# Substitutions in a minibinder against aldose 1-epimerase

The target is aldose 1-epimerase from Bacillota, or possibly one domain of it.

Target sequence: MHDRQGALRDIVLGCDDAPAYERQTACLGGVPGRHANRIARGRFVLNGKTYQLAINNGENHLHGGPTGFHRRLWRAAVGENSLTFTRLSCDGEEGYPGNLLVSVRYTFDDECRLGIHYQALCDQDTVINLTNHSYFNLDGEDSESVEGQHLQIFADSFAENDAGCLPTGRIVSLDSEEGAPFDFREPTEIGKRLHEENIHLKNGSGYDHNYLLKKQPDGLCARAYSRSSGILLECRTSEPGMQLYTGNFLSTSNIVGKGGKSYADRAGFCLETQHYPNAMEHPEFPSVVLPAGELYDTTTEYHISLL

Starting binder sequence: MKEKYLRAYERLKNANPFLVAGAEYLKDFIDYGGDEEMLLILIRMIMRFAKKFGINMSEFEKEFL

Modelled complex:
Amino acid sequence: MHDRQGALRDIVLGCDDAPAYERQTACLGGVPGRHANRIARGRFVLNGKTYQLAINNGENHLHGGPTGFHRRLWRAAVGENSLTFTRLSCDGEEGYPGNLLVSVRYTFDDECRLGIHYQALCDQDTVINLTNHSYFNLDGEDSESVEGQHLQIFADSFAENDAGCLPTGRIVSLDSEEGAPFDFREPTEIGKRLHEENIHLKNGSGYDHNYLLKKQPDGLCARAYSRSSGILLECRTSEPGMQLYTGNFLSTSNIVGKGGKSYADRAGFCLETQHYPNAMEHPEFPSVVLPAGELYDTTTEYHISLL
Amino acid sequence: MKEKYLRAYERLKNANPFLVAGAEYLKDFIDYGGDEEMLLILIRMIMRFAKKFGINMSEFEKEFL
């Protein structure tokens, strides 16, 4: 992406080769699945049957388990302005029921719109929740911190997490005193309130929380920008939620970045559009159950432009 | 190959309401770069789903599989 001075900037954190991506534990640029984020104790009941998944993050199941979708090989199809990854996830893979055919289609147009279209069909009822886990730094991936970048999120609340980063089912209003440090309804520096004494920030070691989106009519859910580079990122999605993650553990995630650089904590942020984490435990959340023969179909767009 | 699977799409879309979602996904595969192997995998999945719900697709299977 060119900034407003015409200089080319790489705004996405990453690695230079496949072995480096395999060693890192930050899910850089991945699509975790079958279920992104956490399932409490790796356990859910579906159609009267209990499923026990791997426990790979504290006491919980995270990002589809030890060998989730972001660690699997996918078949690629290259189009003129598109790249489609497709994979058959067989019944029982990481403990999930049903044979699931899943596709992730990336499109990139001349207006710098990166479209991501998720589709899946399963021959049994299953659970699915896909997202994009890219780390952005709008000053360039070699910049040390995103805390000076501005963020706007179209939401009035977020899901409370416990100390293990698991949604409790409680929804916290941004109008409350406890929710006020999470209020990005007006463009605000990411770092402005990040270091305050607050139980939700403590539990996440920063921001690592699902917002309940109140999207604009065109699906706009978030904006971020850098005054220094002049780069604007707009996120549009069909999803009901979005995880804001501020890269709270990048320095300890075994990352060898591009050009051999290491990343500091908060060197990137994620806008992970999704269904709410731990939704199988909370029936009031949008359902992550995909009925057999129904199409999972979600879209997210990152539009990169200049201020 | 594209014409063959566009016919499959139309047949599935019109055969039963429970197959419409699979048909629309097949259409997107055709449009955005599934090769024939992947298209056939998707069609076989749709046929397994149809069988589970008692939808007879034997003539479709003969023609396309």

All structures and effects on binding are computed with a model, not measured.

## 1. p.Glu37Asp

Glu37, in helix 3 of the binder, forms a salt bridge with target Arg75. With aspartate here, predicted binding is essentially unchanged, and the starting sequence remains the working design. The shorter acid has no stable partner and the binder docks differently, which may offset the lost bridge.

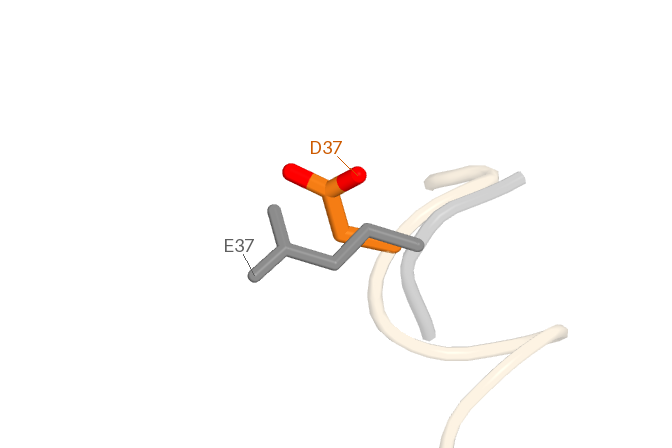
Close-up of p.Glu37Asp, old binder overlaid on the new pose, with the old side chain gray and the new one orange; target residues, blue elsewhere, are too distant to draw. Each close-up shows one of several predicted models, with close polar atoms joined by dashes; only those that persist from model to model count as bonds in the text.

## 2. p.Tyr25Ala and p.Glu37Arg

Binder Tyr25, in helix 2, lies across target Leu101, Ser103, Gln119, Ala120, Leu121 and Leu295, hydrogen bonding to Ser103 and the Leu101 and Ser103 backbone. Binder Glu37 pairs with target Arg75. The mutant ranks lower than the working design. In an altered pose, Ala25 only grazes target Arg75 and Thr86, and Arg37 has no lasting contact. Either the missing ring or the reversed charge could be responsible.

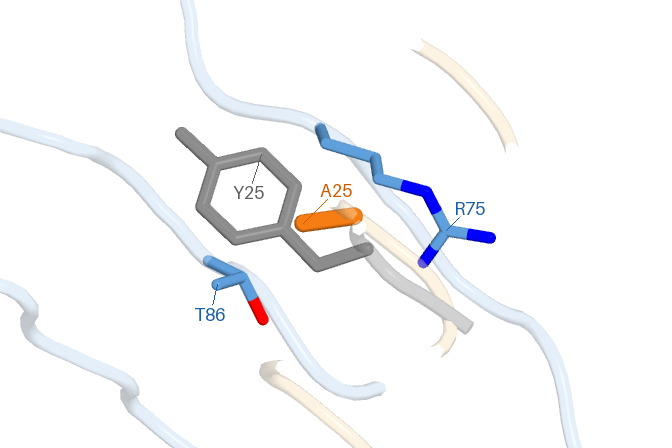
p.Tyr25Ala with target Arg75 and Thr86, old binder overlaid on the new pose.

## 3. p.Gly22Met and p.Asp28Thr

In binder helix 2, Gly22 brushes target Leu121 and Gly293, while Asp28 hydrogen bonds to target Gln119. Predicted affinity stays about level, and neither substitution is kept. The binder repositions, with Met22 against target Leu101 and Thr28 touching and hydrogen bonding to target Arg75, apparently trading one set of contacts for a comparable one.

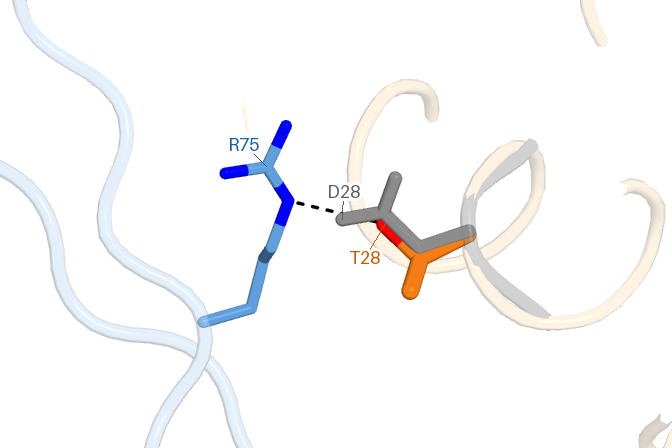
p.Asp28Thr with target Arg75, old binder overlaid on the new pose.

## 4. p.Tyr25Ser and p.Asp28Asn

This mutant replaces both the binder ring covering target Ser103 and Leu121 and the acid bonded to target Gln119. Predicted binding is greatly reduced. The model cannot place the binder reliably, so no new contacts can be assigned. Disturbing neighboring turns together may loosen helix 2 from the target's strands.

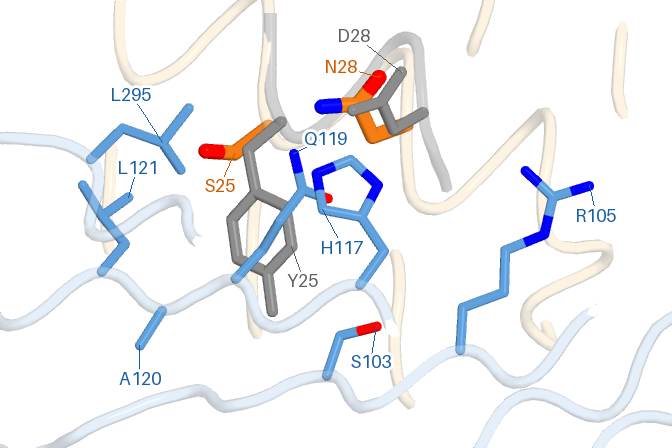
p.Tyr25Ser and p.Asp28Asn among target residues including Ser103, Arg105, Gln119 and Leu121.

## 5. p.Tyr25Ser and p.Phe49Ser

Serine replaces binder Tyr25, on the target's strands, and Phe49, which reaches from helix 3 to target loop residues Ala292 and Gly293. The pair scores below the working design. Its docking is uncertain, plausibly because small polar side chains cannot supply the nonpolar surface of aromatic rings.

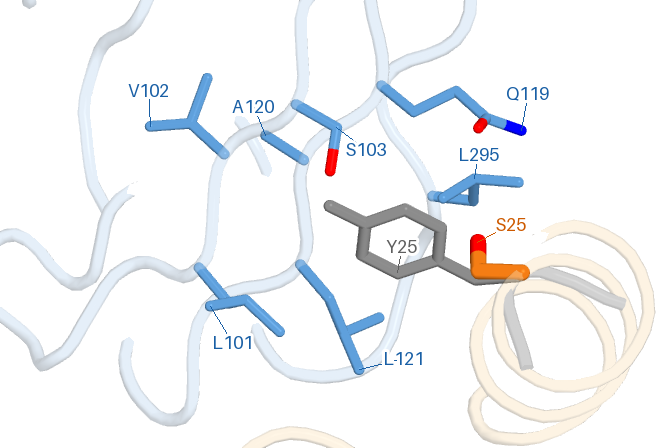
p.Tyr25Ser superimposed on the earlier pose, with target residues including Leu101, Ser103 and Gln119.

## 6. p.Gly34Val and p.Lys52Glu

Gly34, in the loop between binder helices 2 and 3, has no regular target contact; binder Lys52 hydrogen bonds to the backbone of target Asp123. Predicted affinity increases, and this mutant becomes the working design.

Val34 rests on target Thr86, while Glu52 has no stable partner. Binder Phe29 gains contact with target Ser103, and binder Tyr32 now packs against target Thr84 and hydrogen bonds to Gln119. Valine may help seat this end of helix 2, although the paired substitutions cannot be credited separately.

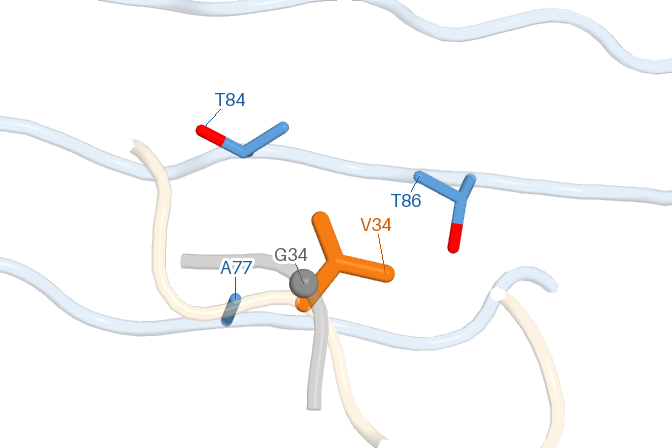
p.Gly34Val with target Ala77, Thr84 and Thr86.

## 7. p.Asp28Ser and p.Met45Lys

Binder Asp28 bonds to target Gln119, and Met45, in helix 3, nestles among target Asn99, Leu100, Leu101, Leu121 and Cys122. Replacing them is computed to be strongly unfavorable. No dependable pose emerges. Burying a lysine charge among leucines is a likely cost, and removing the aspartate may add to it.

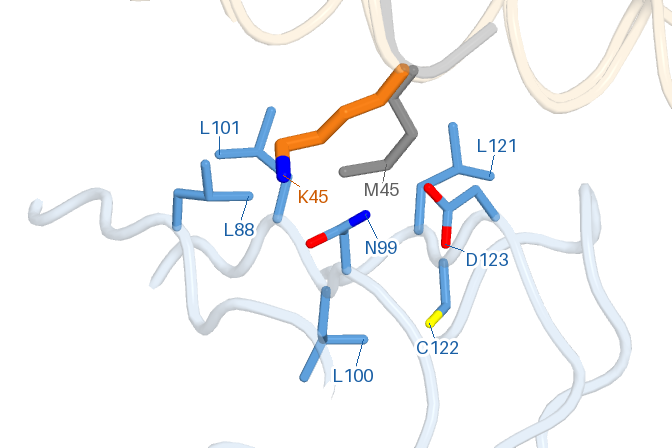
p.Met45Lys superimposed on the earlier pose, with target residues including Leu88, Leu101 and Leu121.

## 8. p.Ile41Leu and p.Leu42Tyr

These neighbors in binder helix 3 contact target leucines: Ile41 meets Leu88, and Leu42 meets Leu101. The mutant ranks far lower. Its placement on the target is unresolved. Tyrosine may be too bulky or polar for this patch, though the altered branching at position 41 could also matter.

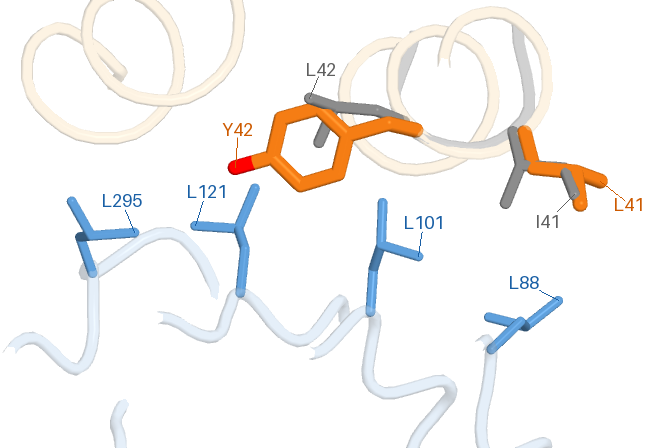
p.Ile41Leu and p.Leu42Tyr superimposed on the earlier pose, with target Leu88, Leu101, Leu121 and Leu295.

## 9. p.Phe49Ile

In the working design, Phe49 lies against target Asp123 and Gly293. Predicted binding is greatly improved with isoleucine, which is carried forward. Ile49 keeps those partners and adds target Leu121, although binder Tyr32 loses its hydrogen bond to target Gln119. The gain belongs to this substitution alone, and suggests that a compact, branched side chain fits better than a flat ring where the target's strand meets its loops.

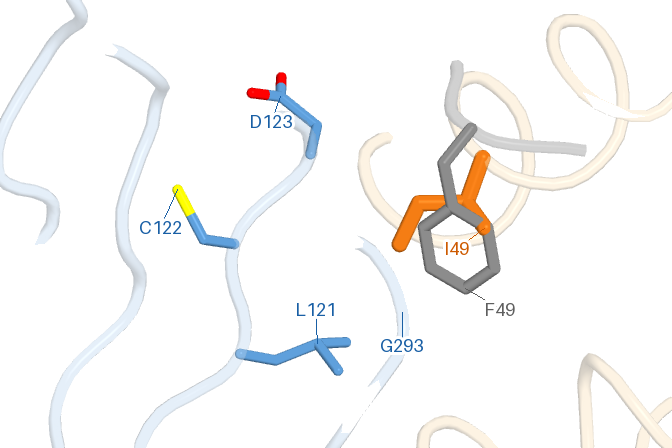
p.Phe49Ile with target Leu121, Cys122, Asp123 and Gly293.

## 10. p.Tyr25His and p.Met45Leu

Binder Tyr25 now hydrogen bonds to target Ser103 and the backbone of Leu101, Ser103 and Gln119, besides packing broadly. Binder Met45 occupies the patch around target Leu101 and Leu121. Predicted affinity decreases sharply. His25 retains only packing with target Gln119 and Leu295; Leu45 touches target Asn99, Leu121 and Asp123 but loses Leu100, Leu101 and Cys122. Poorer fit at either site could explain the drop.

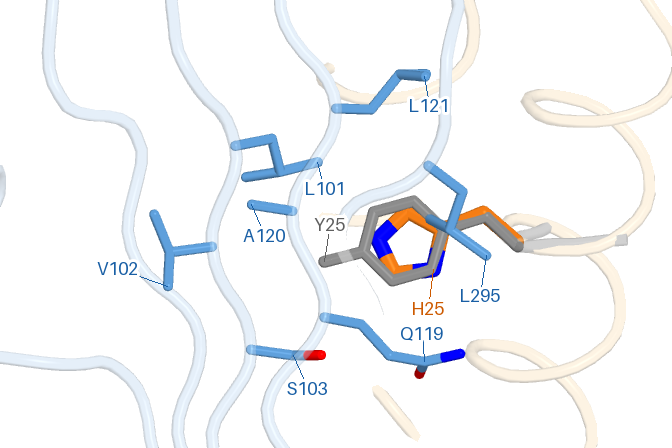
p.Tyr25His with target residues including Ser103, Gln119 and Leu295.

## 11. p.Glu37Arg and p.Glu52Phe

Binder Glu37 lies against target Arg75 in a salt bridge, whereas Glu52 has no consistent contact. This mutant scores far below the working design. Neither new side chain engages the target steadily. Repulsion between binder Arg37 and target Arg75 is a plausible cause, but an exposed phenylalanine may contribute.

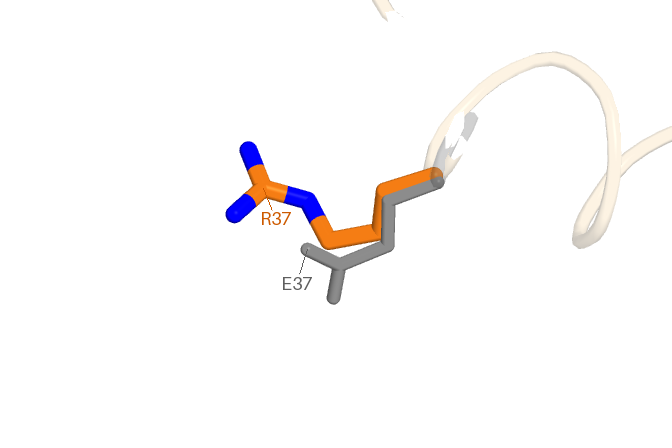
p.Glu37Arg, old binder overlaid on the new pose, with no target residue near enough to draw.

## 12. p.Tyr25Leu and p.Lys62Glu

Leucine replaces the binder tyrosine that packs and hydrogen bonds around target Ser103 and Gln119. Lys62, in binder helix 4, has no regular partner. Predicted binding is about unchanged, so the working design stands.

Leu25 touches only target Gln119 and Leu295, and Glu62 remains unengaged. The tyrosine's hydrogen bonds therefore seem dispensable, at least alongside Glu62. His25 has the same partners in mutant 10, so these contacts do not explain the difference; histidine's polarity or the accompanying Leu45 might.

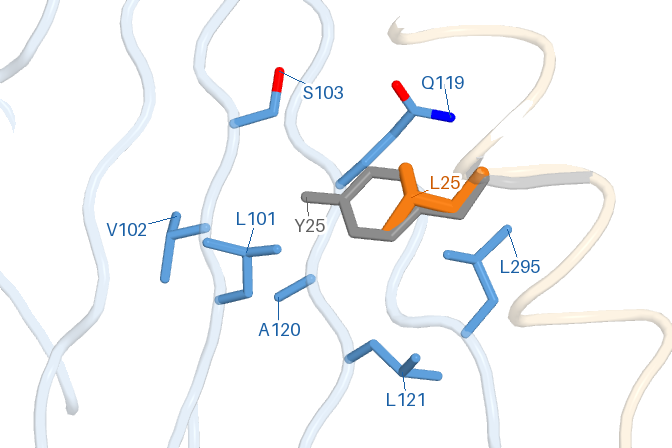
p.Tyr25Leu with target residues including Ser103, Gln119 and Leu295.

## 13. p.Met45Val and p.Glu52Lys

Binder Met45 contacts target Asn99, Leu100, Leu101, Leu121 and Cys122, while the unpartnered Glu52 reverts to lysine. The mutant ranks higher and becomes the working design.

Val45 only skims its patch, and Lys52 leans on target Ala292. Binder Arg48 and Ile49 gain packing with target Asp123 and Cys122, respectively, while target Leu101 loses its backbone bond to Tyr25 and its contact with Ile41. A smaller residue at 45 may let helix 3 settle toward the target's loops, or lysine may suit the vicinity of acidic Asp123 better than glutamate.

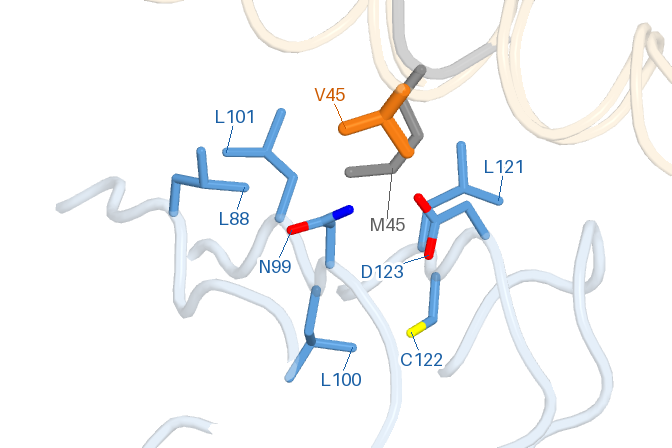
p.Met45Val with target residues including Asn99, Leu101, Leu121 and Cys122.

## 14. p.Phe29Leu and p.Leu40Ile

Phe29, in binder helix 2, covers target Thr86, Leu101 and Ser103; Leu40, in helix 3, makes no persistent target contact. Predicted binding is reduced. The binder adopts another pose, in which neither new residue holds a contact. Loss of the ring seems the likelier cause, though isoleucine could disturb the binder's own packing.

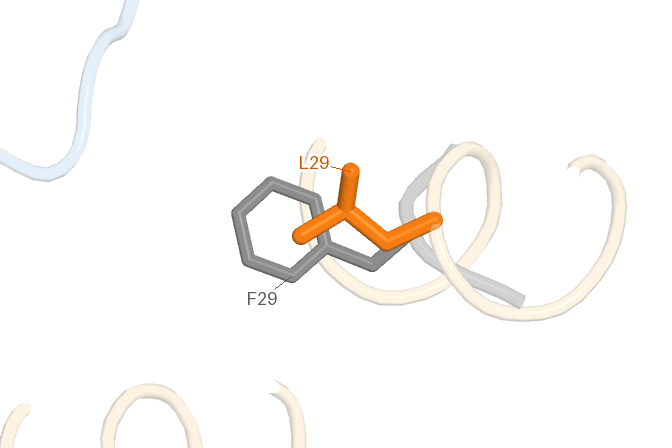
p.Phe29Leu, old binder overlaid on the new pose, with no target residue in drawing range.

## 15. p.Gly33Leu

Binder loop residue Gly33 makes glancing contact with target Ala77. Leucine here is computed to be highly unfavorable. The model finds no trustworthy docking. The turn may need backbone angles that favor glycine, or there may be no room for a large side chain.

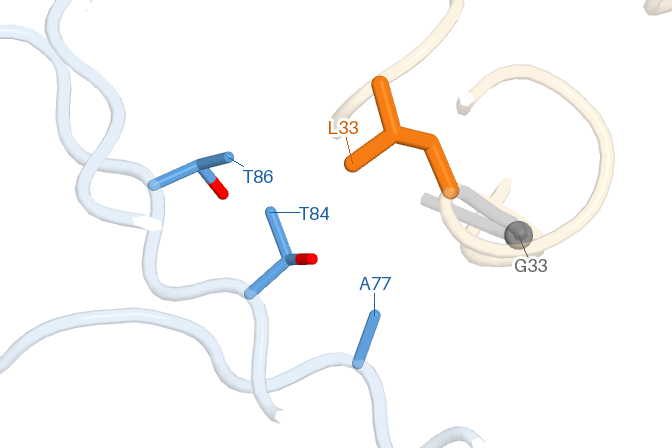
p.Gly33Leu superimposed on the earlier pose, with target Ala77, Thr84 and Thr86.

## 16. p.Ile41Met

Binder Ile41 sits against target Leu88. The methionine mutant ranks about level with the working design and is not retained. Met41 reaches target Leu101 as well as Leu88, and binder Met38 also picks up Leu101. The cost of ordering a flexible side chain may cancel the added packing.

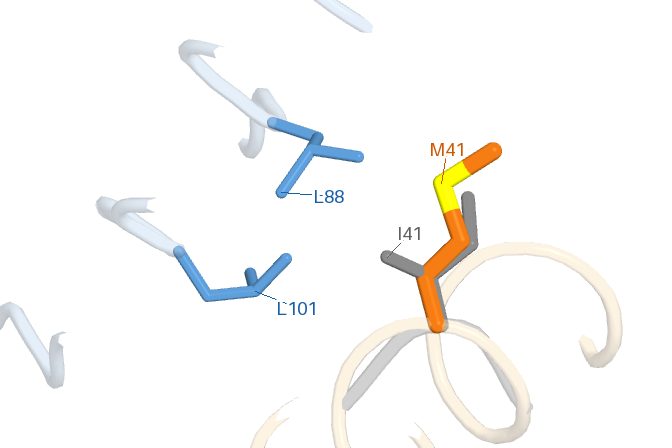
p.Ile41Met with target Leu88 and Leu101.

## 17. p.Tyr25Arg and p.Asp35Tyr

Binder Tyr25 packs on and hydrogen bonds to the target's strands at Ser103 and Gln119, and binder loop residue Asp35 forms a salt bridge with target Arg75. Predicted affinity decreases steeply. The bound arrangement is too uncertain to interpret, but a charge near target Leu121 and Leu295 and the removal of an acid beside Arg75 could both hurt.

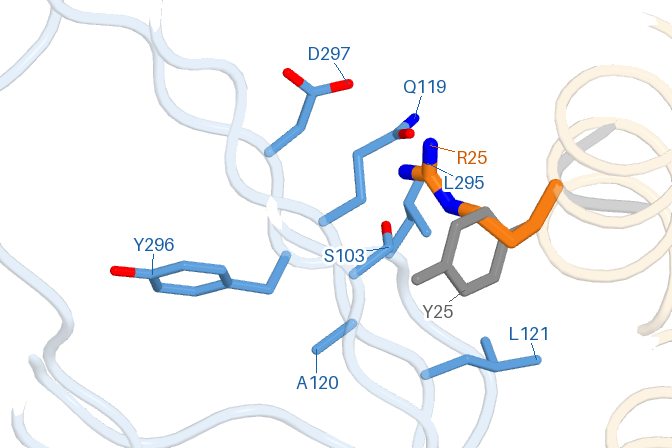
p.Tyr25Arg superimposed on the earlier pose, with target residues including Ser103, Gln119, Leu121 and Leu295.

## What the target wants from a binder

The best design overall is mutant 13, which ranks far higher than the start and has a confidently predicted interface. It carries p.Gly34Val, p.Met45Val and p.Phe49Ile.

Final binder sequence: MKEKYLRAYERLKNANPFLVAGAEYLKDFIDYGVDEEMLLILIRVIMRIAKKFGINMSEFEKEFL

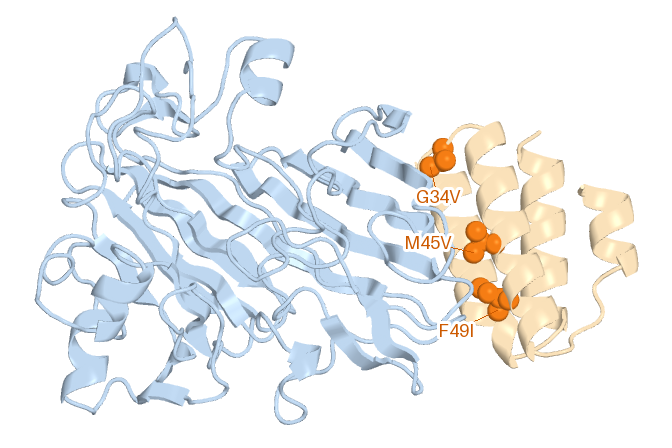
The final complex, target pale blue and binder pale orange, with side chains that differ from the start as orange spheres.

The predictions favor a largely nonpolar binder face over the target's strands. On helix 2, that means Phe29 over target Thr86, Leu101 and Ser103, and tyrosine or possibly leucine at 25, near target Gln119 and Leu295. On helix 3, isoleucine or methionine at 41 meets target Leu88, and Leu42 meets target Leu101. The clearest single gain is Ile49, beside target Leu121. Valines at 34 and 45 also appear in favored designs, though neither is tested alone, and the loop prefers glycine to leucine at 33.

Around this core, the best model places binder Asp35 and Glu37 at target Arg75, Asp28 at target Gln119, Tyr32 on target Thr84 and Arg105, and Arg48 at target Asp123. Not every polar contact looks essential, since mutants with Asp37 or Thr28 hold their rank in different poses.

The predictions disfavor alanine, serine, histidine or arginine at binder position 25, leucine at 29, arginine at 37, tyrosine at 35 or 42, and lysine or leucine at 45. Each of these warnings comes from double mutants, so the individual costs remain uncertain.